Engineer: A histidine sits amid this site, on a helix of a phage tail assembly protein from Thermodesulfobacteriota, facing an 85-residue minibinder.

The target sequence is MRTVDIELKYPVTVDGHEYKKLSMRAPKVRDQIVAQKASGKEEMELTLFANLCEITPDVLEELELADYSQLHSAYHDFLS

The starting binder is MKEEVFKILDEIKEKVEKGENFNYFKYKIKLFALFSNFPKEKEEKLKDLSEDINFEVLFGDPGNPEESTKKIKKLIEQIKKVLRE

What do we have to go on?

Analyst: Every structure and binding outcome here is computed, not measured. The histidine is the target's His72, and the binder approaches it mainly with its second and third helices and a loop. We compare each variant with the reference, the best design so far.

Engineer: What does Phe22Trp do in that binder loop?

Analyst: It ranks about the same. Phe22 only grazes the target's His76. Tryptophan adds a hydrogen bond from its backbone to that residue, with no evident benefit, so the starting design remains the reference.

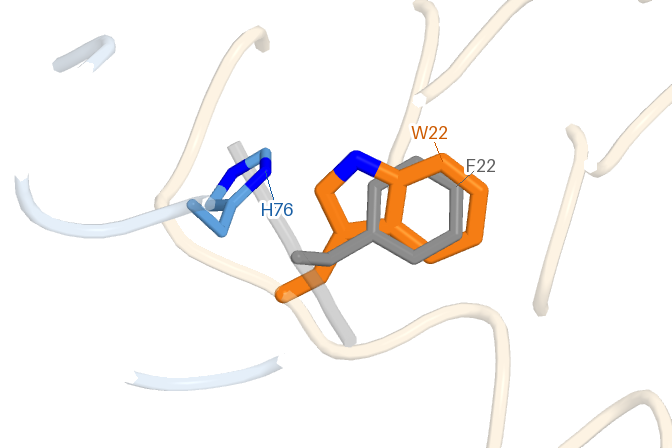
Phe22Trp beside target His76, with the old side chain gray, the new one orange and target residues blue. Dashes in these pictures mark polar contacts in a single prediction; some don't hold up in repeat predictions, and the text doesn't count them.

Engineer: And its loop neighbor, Asn21Val?

Analyst: Predicted affinity is essentially unchanged, and we keep asparagine. It brushes the target's His76, Leu79 and Ser80, while valine packs against His76 and Ser80. Extra packing at this edge seems to count for little.

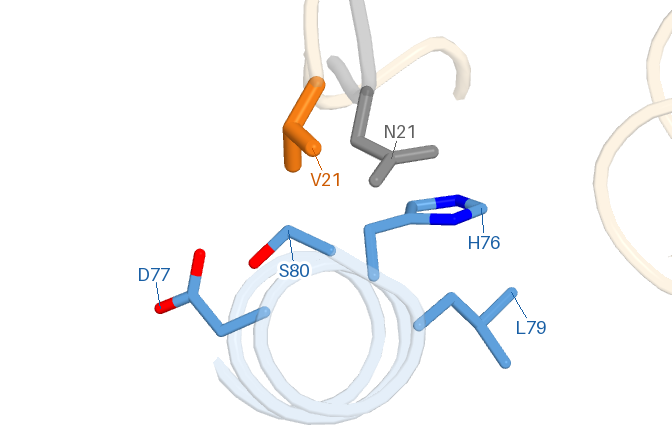
Asn21Val with target His76, Asp77, Leu79 and Ser80.

Engineer: What about Leu58Arg, in the third helix?

Analyst: It ranks far lower, with no reliable bound structure. Leu58 nestles against the target's Glu45, His72 and Tyr75, while its backbone hydrogen-bonds to Gln32 and Tyr75. A long, charged side chain probably cannot fit that partly aromatic pocket, even with a glutamate nearby.

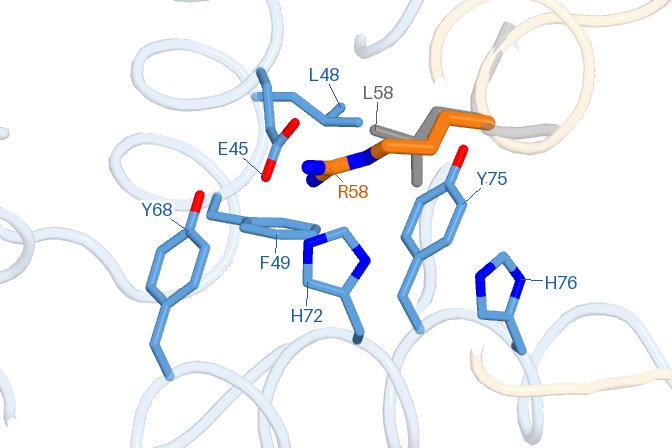
Leu58Arg laid onto the earlier design's pose, with target Glu45, Leu48, Phe49, Tyr68, His72, Tyr75 and His76.

Engineer: How does Leu58Ile/Phe59Ile fare, in the same helix?

Analyst: It is a much poorer predicted binder. Ile58 keeps the backbone hydrogen bonds but loses its packing on the target's Glu45. Phe59 lies against the target's Gln32, Ala35, Gln36, Met44 and Leu48, and Ile59 no longer reaches Ala35 or Leu48. Shape appears to matter as well as hydrophobicity, though either replacement could be responsible.

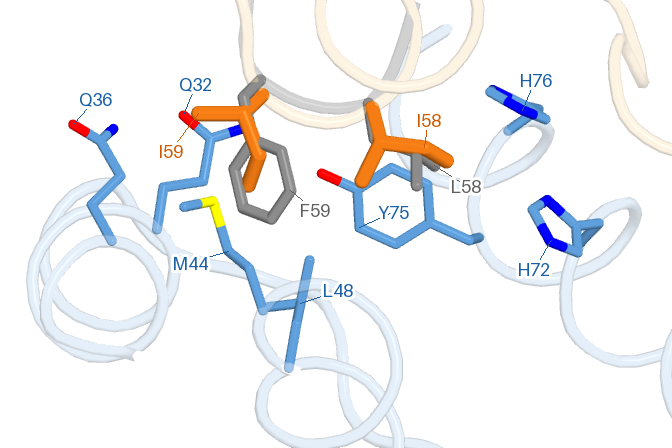
Leu58Ile/Phe59Ile with target Gln32, Gln36, Met44, Leu48, His72, Tyr75 and His76.

Engineer: Then Phe22Asn/Leu58Asn?

Analyst: Predicted affinity decreases sharply, and the binder's placement becomes uncertain. Asparagine is near leucine in size, but its amide is costly to bury against the target's His72 and Tyr75. I suspect position 58, since Phe22 makes so little contact, but the two are not separated.

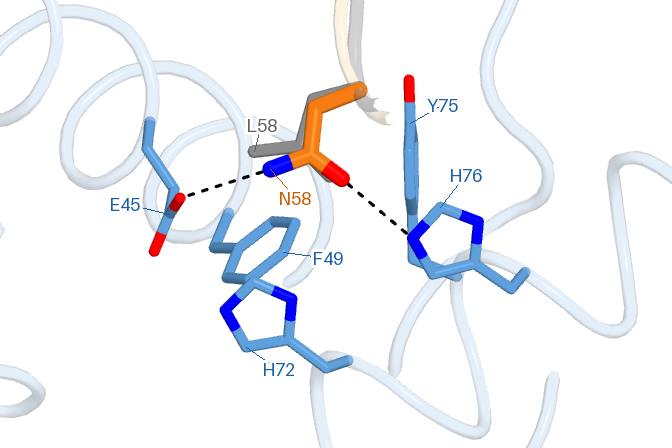
Leu58Asn with target Glu45, Phe49, His72, Tyr75 and His76.

Engineer: What happens with Phe25Ile/Phe55Trp?

Analyst: This variant falls far below the reference and has no dependable pose. Phe25, in the second helix, rests on the target's Tyr68, Ser69 and His72. Phe55, in the third, rests on its Lys41 and Met44. Isoleucine may cover too little of the first patch, or tryptophan may crowd the second.

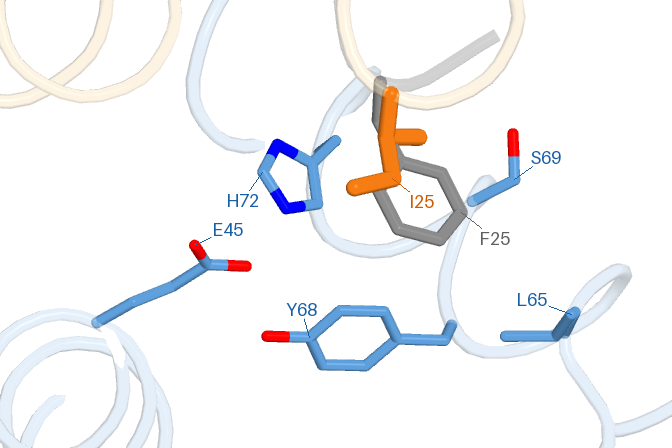
Phe25Ile with target Glu45, Leu65, Tyr68, Ser69 and His72.

Engineer: And Phe25Met/Phe59Ile?

Analyst: Again we get a much poorer predicted binder, without a trustworthy complex. Both replacements are hydrophobic, but each removes a flat ring, one from beside the target's Tyr68 and His72, the other from beside its Met44 and Leu48. Either loss could be enough.

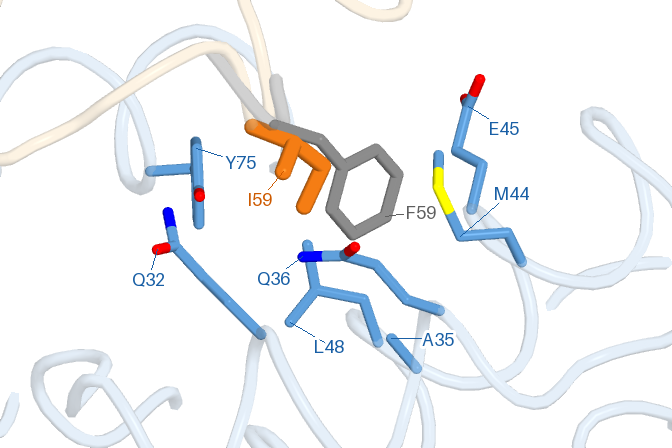
Phe59Ile with target Gln32, Ala35, Gln36, Met44, Glu45, Leu48 and Tyr75.

Engineer: Where does Phe22His/Asn54Arg land?

Analyst: Far lower, with no convincing docked arrangement. Asn54, in the third helix, hydrogen-bonds to the target's Glu45. Arginine offers a complementary charge but may be too long for the space. A contribution from the binder's His22 cannot be excluded.

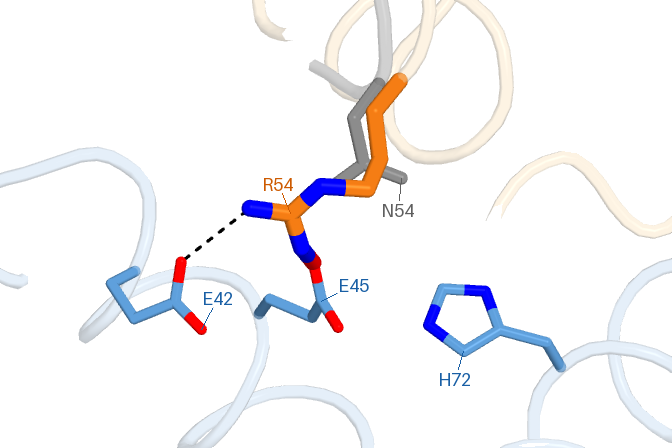
Asn54Arg with target Glu42, Glu45 and His72.

Engineer: What about Phe55Leu/Gly60Ala?

Analyst: Predicted affinity increases, and this becomes the reference. Leu55 keeps the packing on the target's Lys41, though not on Met44 in this model. Ala60, in the loop after the third helix, skims the target's Gln32 just as glycine does.

Elsewhere, the binder's Asp48 gains a salt bridge to Lys41, its Asn23 packs on His72, and its Glu51 no longer sits close to the like-charged Glu42. The smaller leucine may let the binder settle, or alanine may stiffen the loop, so the credit stays with the pair.

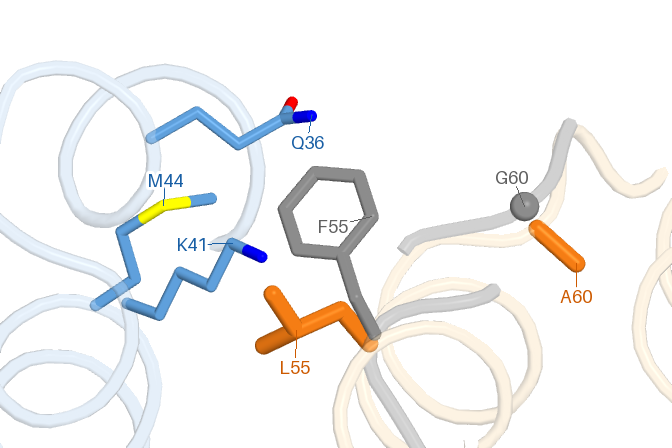
Phe55Leu/Gly60Ala with target Gln36, Lys41 and Met44.

Engineer: From there, what does Lys28Arg/Phe59Tyr give?

Analyst: A large decrease in predicted affinity. In the second helix, Lys28 lightly touches the target's Glu45, while arginine finds no stable partner. Tyr59 keeps all of phenylalanine's packing and adds a hydrogen bond to the backbone of the target's Met44. Those contacts hardly explain the drop. Burying a hydroxyl may cost more than its bond repays, but Arg28 could also matter.

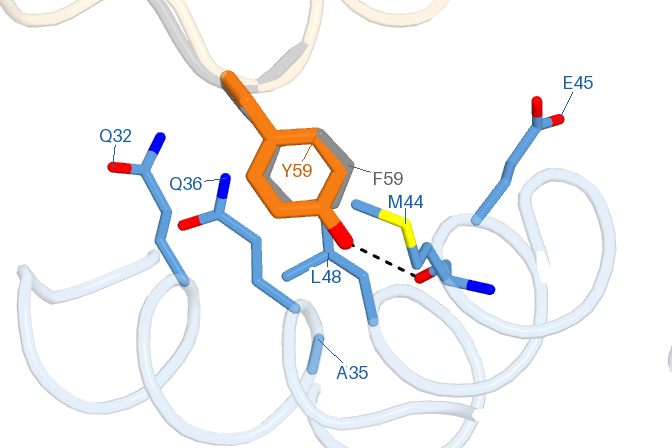
Phe59Tyr with target Gln32, Ala35, Gln36, Met44, Glu45 and Leu48.

Engineer: And Phe59Ala alone?

Analyst: It ranks far lower. Alanine just brushes the target's Gln32 and Gln36 and loses Ala35, Met44 and Leu48 altogether. The binder's Asn21 trades packing on Leu79 for hydrogen bonds to Asp77 and the His76 backbone, which does not compensate. This single replacement isolates position 59 and suggests that filling its pocket is crucial.

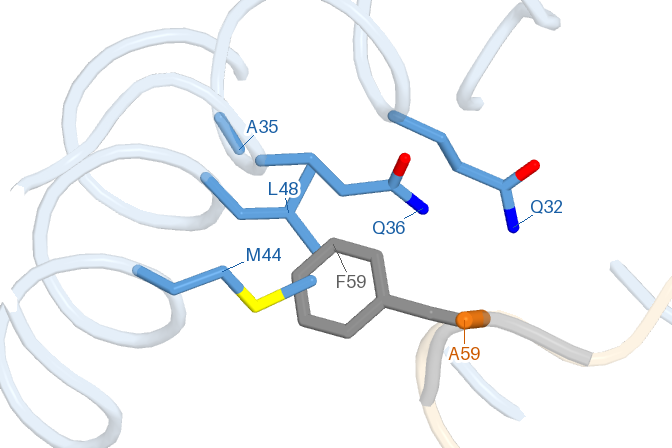
Phe59Ala with target Gln32, Ala35, Gln36, Met44 and Leu48.

Engineer: How about Asn23Ala/Asp52Glu?

Analyst: That is a poorer predicted binder. Asn23, in the loop, hydrogen-bonds to the target's Ser73 and to both side chain and backbone of Ser69. Alanine keeps only the packing on His72. In the third helix, the longer Glu52 loses aspartate's salt bridge to the target's Lys41, and the bridge from Asp48 goes too. Either polar patch could account for the decline.

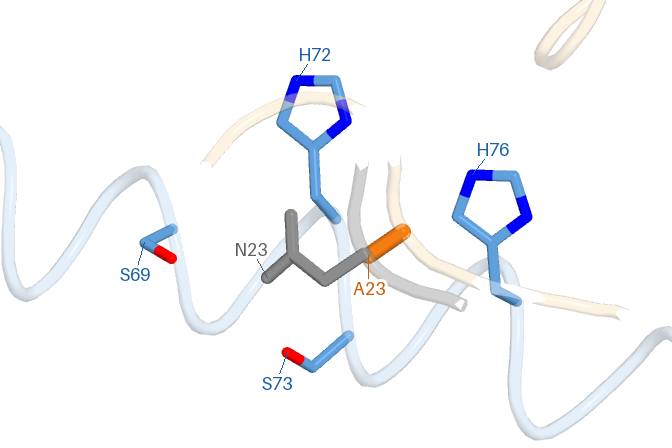
Asn23Ala with target Ser69, His72, Ser73 and His76.

Engineer: What does Val57Lys do, in the third helix?

Analyst: It ranks higher and is carried forward. In the current reference, valine makes only glancing contact with the target's His76. Lysine packs against it, although the binder's Asn21 loses its packing on Leu79. The longer carbon chain probably reaches the ring while leaving its charge in water.

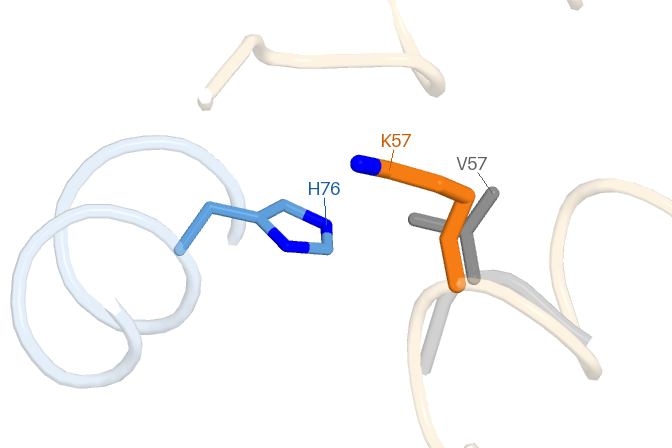
Val57Lys with target His76.

Engineer: Next, Lys26Glu/Lys57Leu?

Analyst: This is a better predicted binder and the new reference. In the second helix, Glu26 hydrogen-bonds to the target's Ser69, which lysine merely grazes. Leu57 touches the target's His76 more lightly than lysine but also brushes Leu79. The new hydrogen bond is a plausible source of the gain, though the pair does not isolate it.

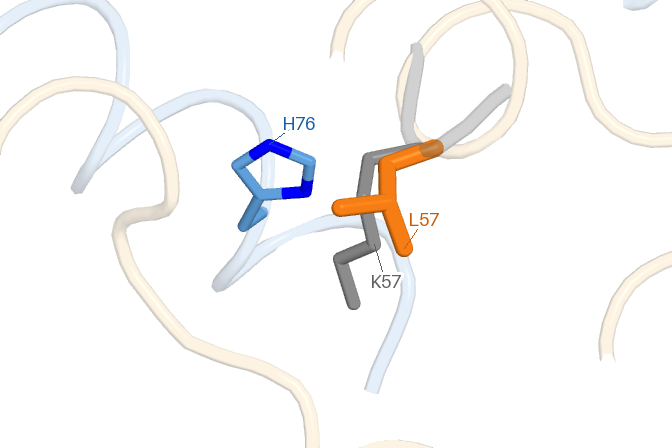
Lys57Leu with target His76.

Engineer: And Phe22Ser/Asp48Gln?

Analyst: Predicted affinity decreases. Ser22 grazes the target's His76 much as phenylalanine does. In the third helix, neutral Gln48 gives up the salt bridge to the target's Lys41 and hardly touches it. The lost charge pair is the likelier cause, though removing Phe22 might also unsettle the loop.

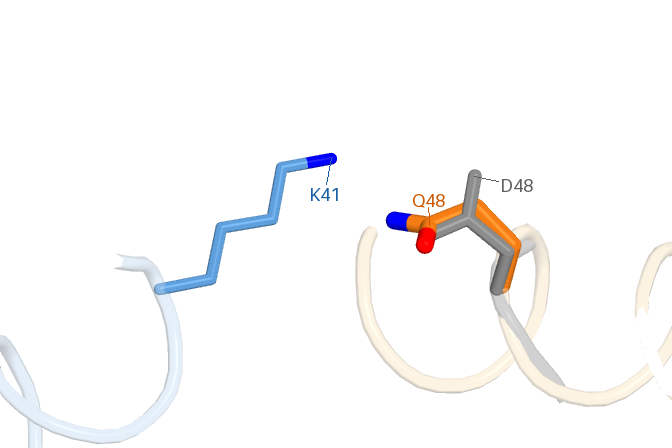
Asp48Gln with target Lys41.

Engineer: What about Leu57Val?

Analyst: It ranks lower, so leucine stays. Valine keeps a faint contact with the target's His76 but misses Leu79. Both lysine and leucine outrank valine here, which suggests that reach helps. Both also suit a helix better than valine, which branches close to the backbone.

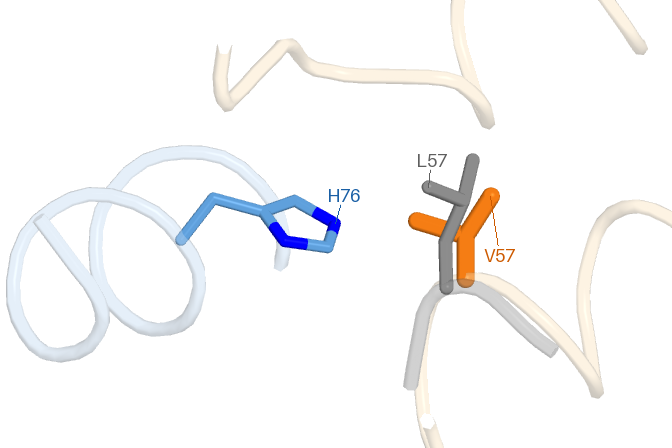
Leu57Val with target His76.

Engineer: And Leu57Glu/Leu58Met?

Analyst: It is a far poorer predicted binder, and the contacts do not show why. Glu57 still brushes the target's His76 and Leu79. Met58 keeps the backbone hydrogen bonds and the packing on Glu45, Phe49, His72 and Tyr75. A negative charge near Leu79 may be unwelcome, or flexible methionine may fit less snugly than leucine.

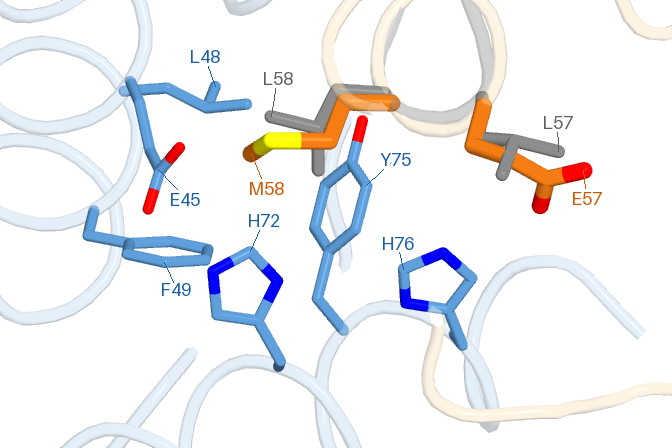
Leu57Glu/Leu58Met with target Glu45, Leu48, Phe49, His72, Tyr75 and His76.

Engineer: Which design comes out best overall?

Analyst: The one carrying Lys26Glu/Phe55Leu/Val57Leu/Gly60Ala. It ranks far higher than the start, and its interface is predicted with confidence.

Its sequence is MKEEVFKILDEIKEKVEKGENFNYFEYKIKLFALFSNFPKEKEEKLKDLSEDINLELLFADPGNPEESTKKIKKLIEQIKKVLRE

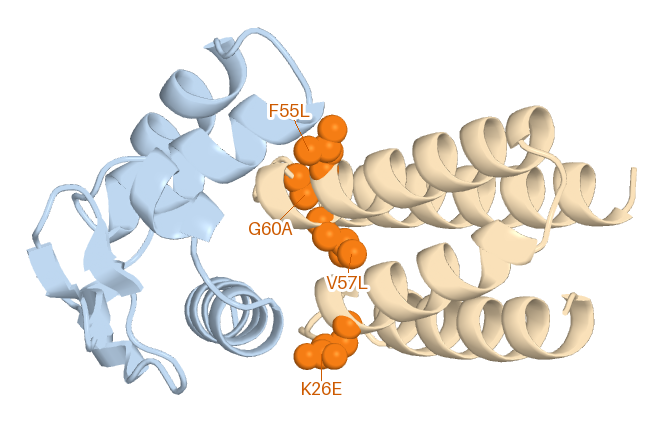
The whole final complex, with the target pale blue, the binder pale orange and side chains that differ from the start as orange spheres.

Engineer: So what does this target want from a binder?

Analyst: The predictions favor a closely fitted hydrophobic center. Binder Leu58 sits against the target's Glu45, Phe49, His72 and Tyr75, binder Phe59 fills the pocket by Ala35, Met44 and Leu48, and binder Phe25 covers Tyr68 and His72. Positions 58 and 59 have the firmest evidence, since Phe25 changes only in pairs.

Around that center, they favor short polar side chains on the binder: Asn23 for the target's serines, Asn54 for Glu45, and Asp48 and Asp52 for Lys41. Glu26 adds a bond to Ser69, and Leu55, paired with Ala60, lies on Lys41 and Met44 in the final model. These preferences also come from combined replacements. At 57, leucine or lysine is favored over valine, while positions 21 and 22 each tolerate a hydrophobic replacement without gain.

The predictions argue against putting a charge at 58, shrinking 59 or breaking the salt bridges to Lys41. Even conservative replacements at the center deserve caution, because every variant that alters binder position 25, 58 or 59 ranks far lower.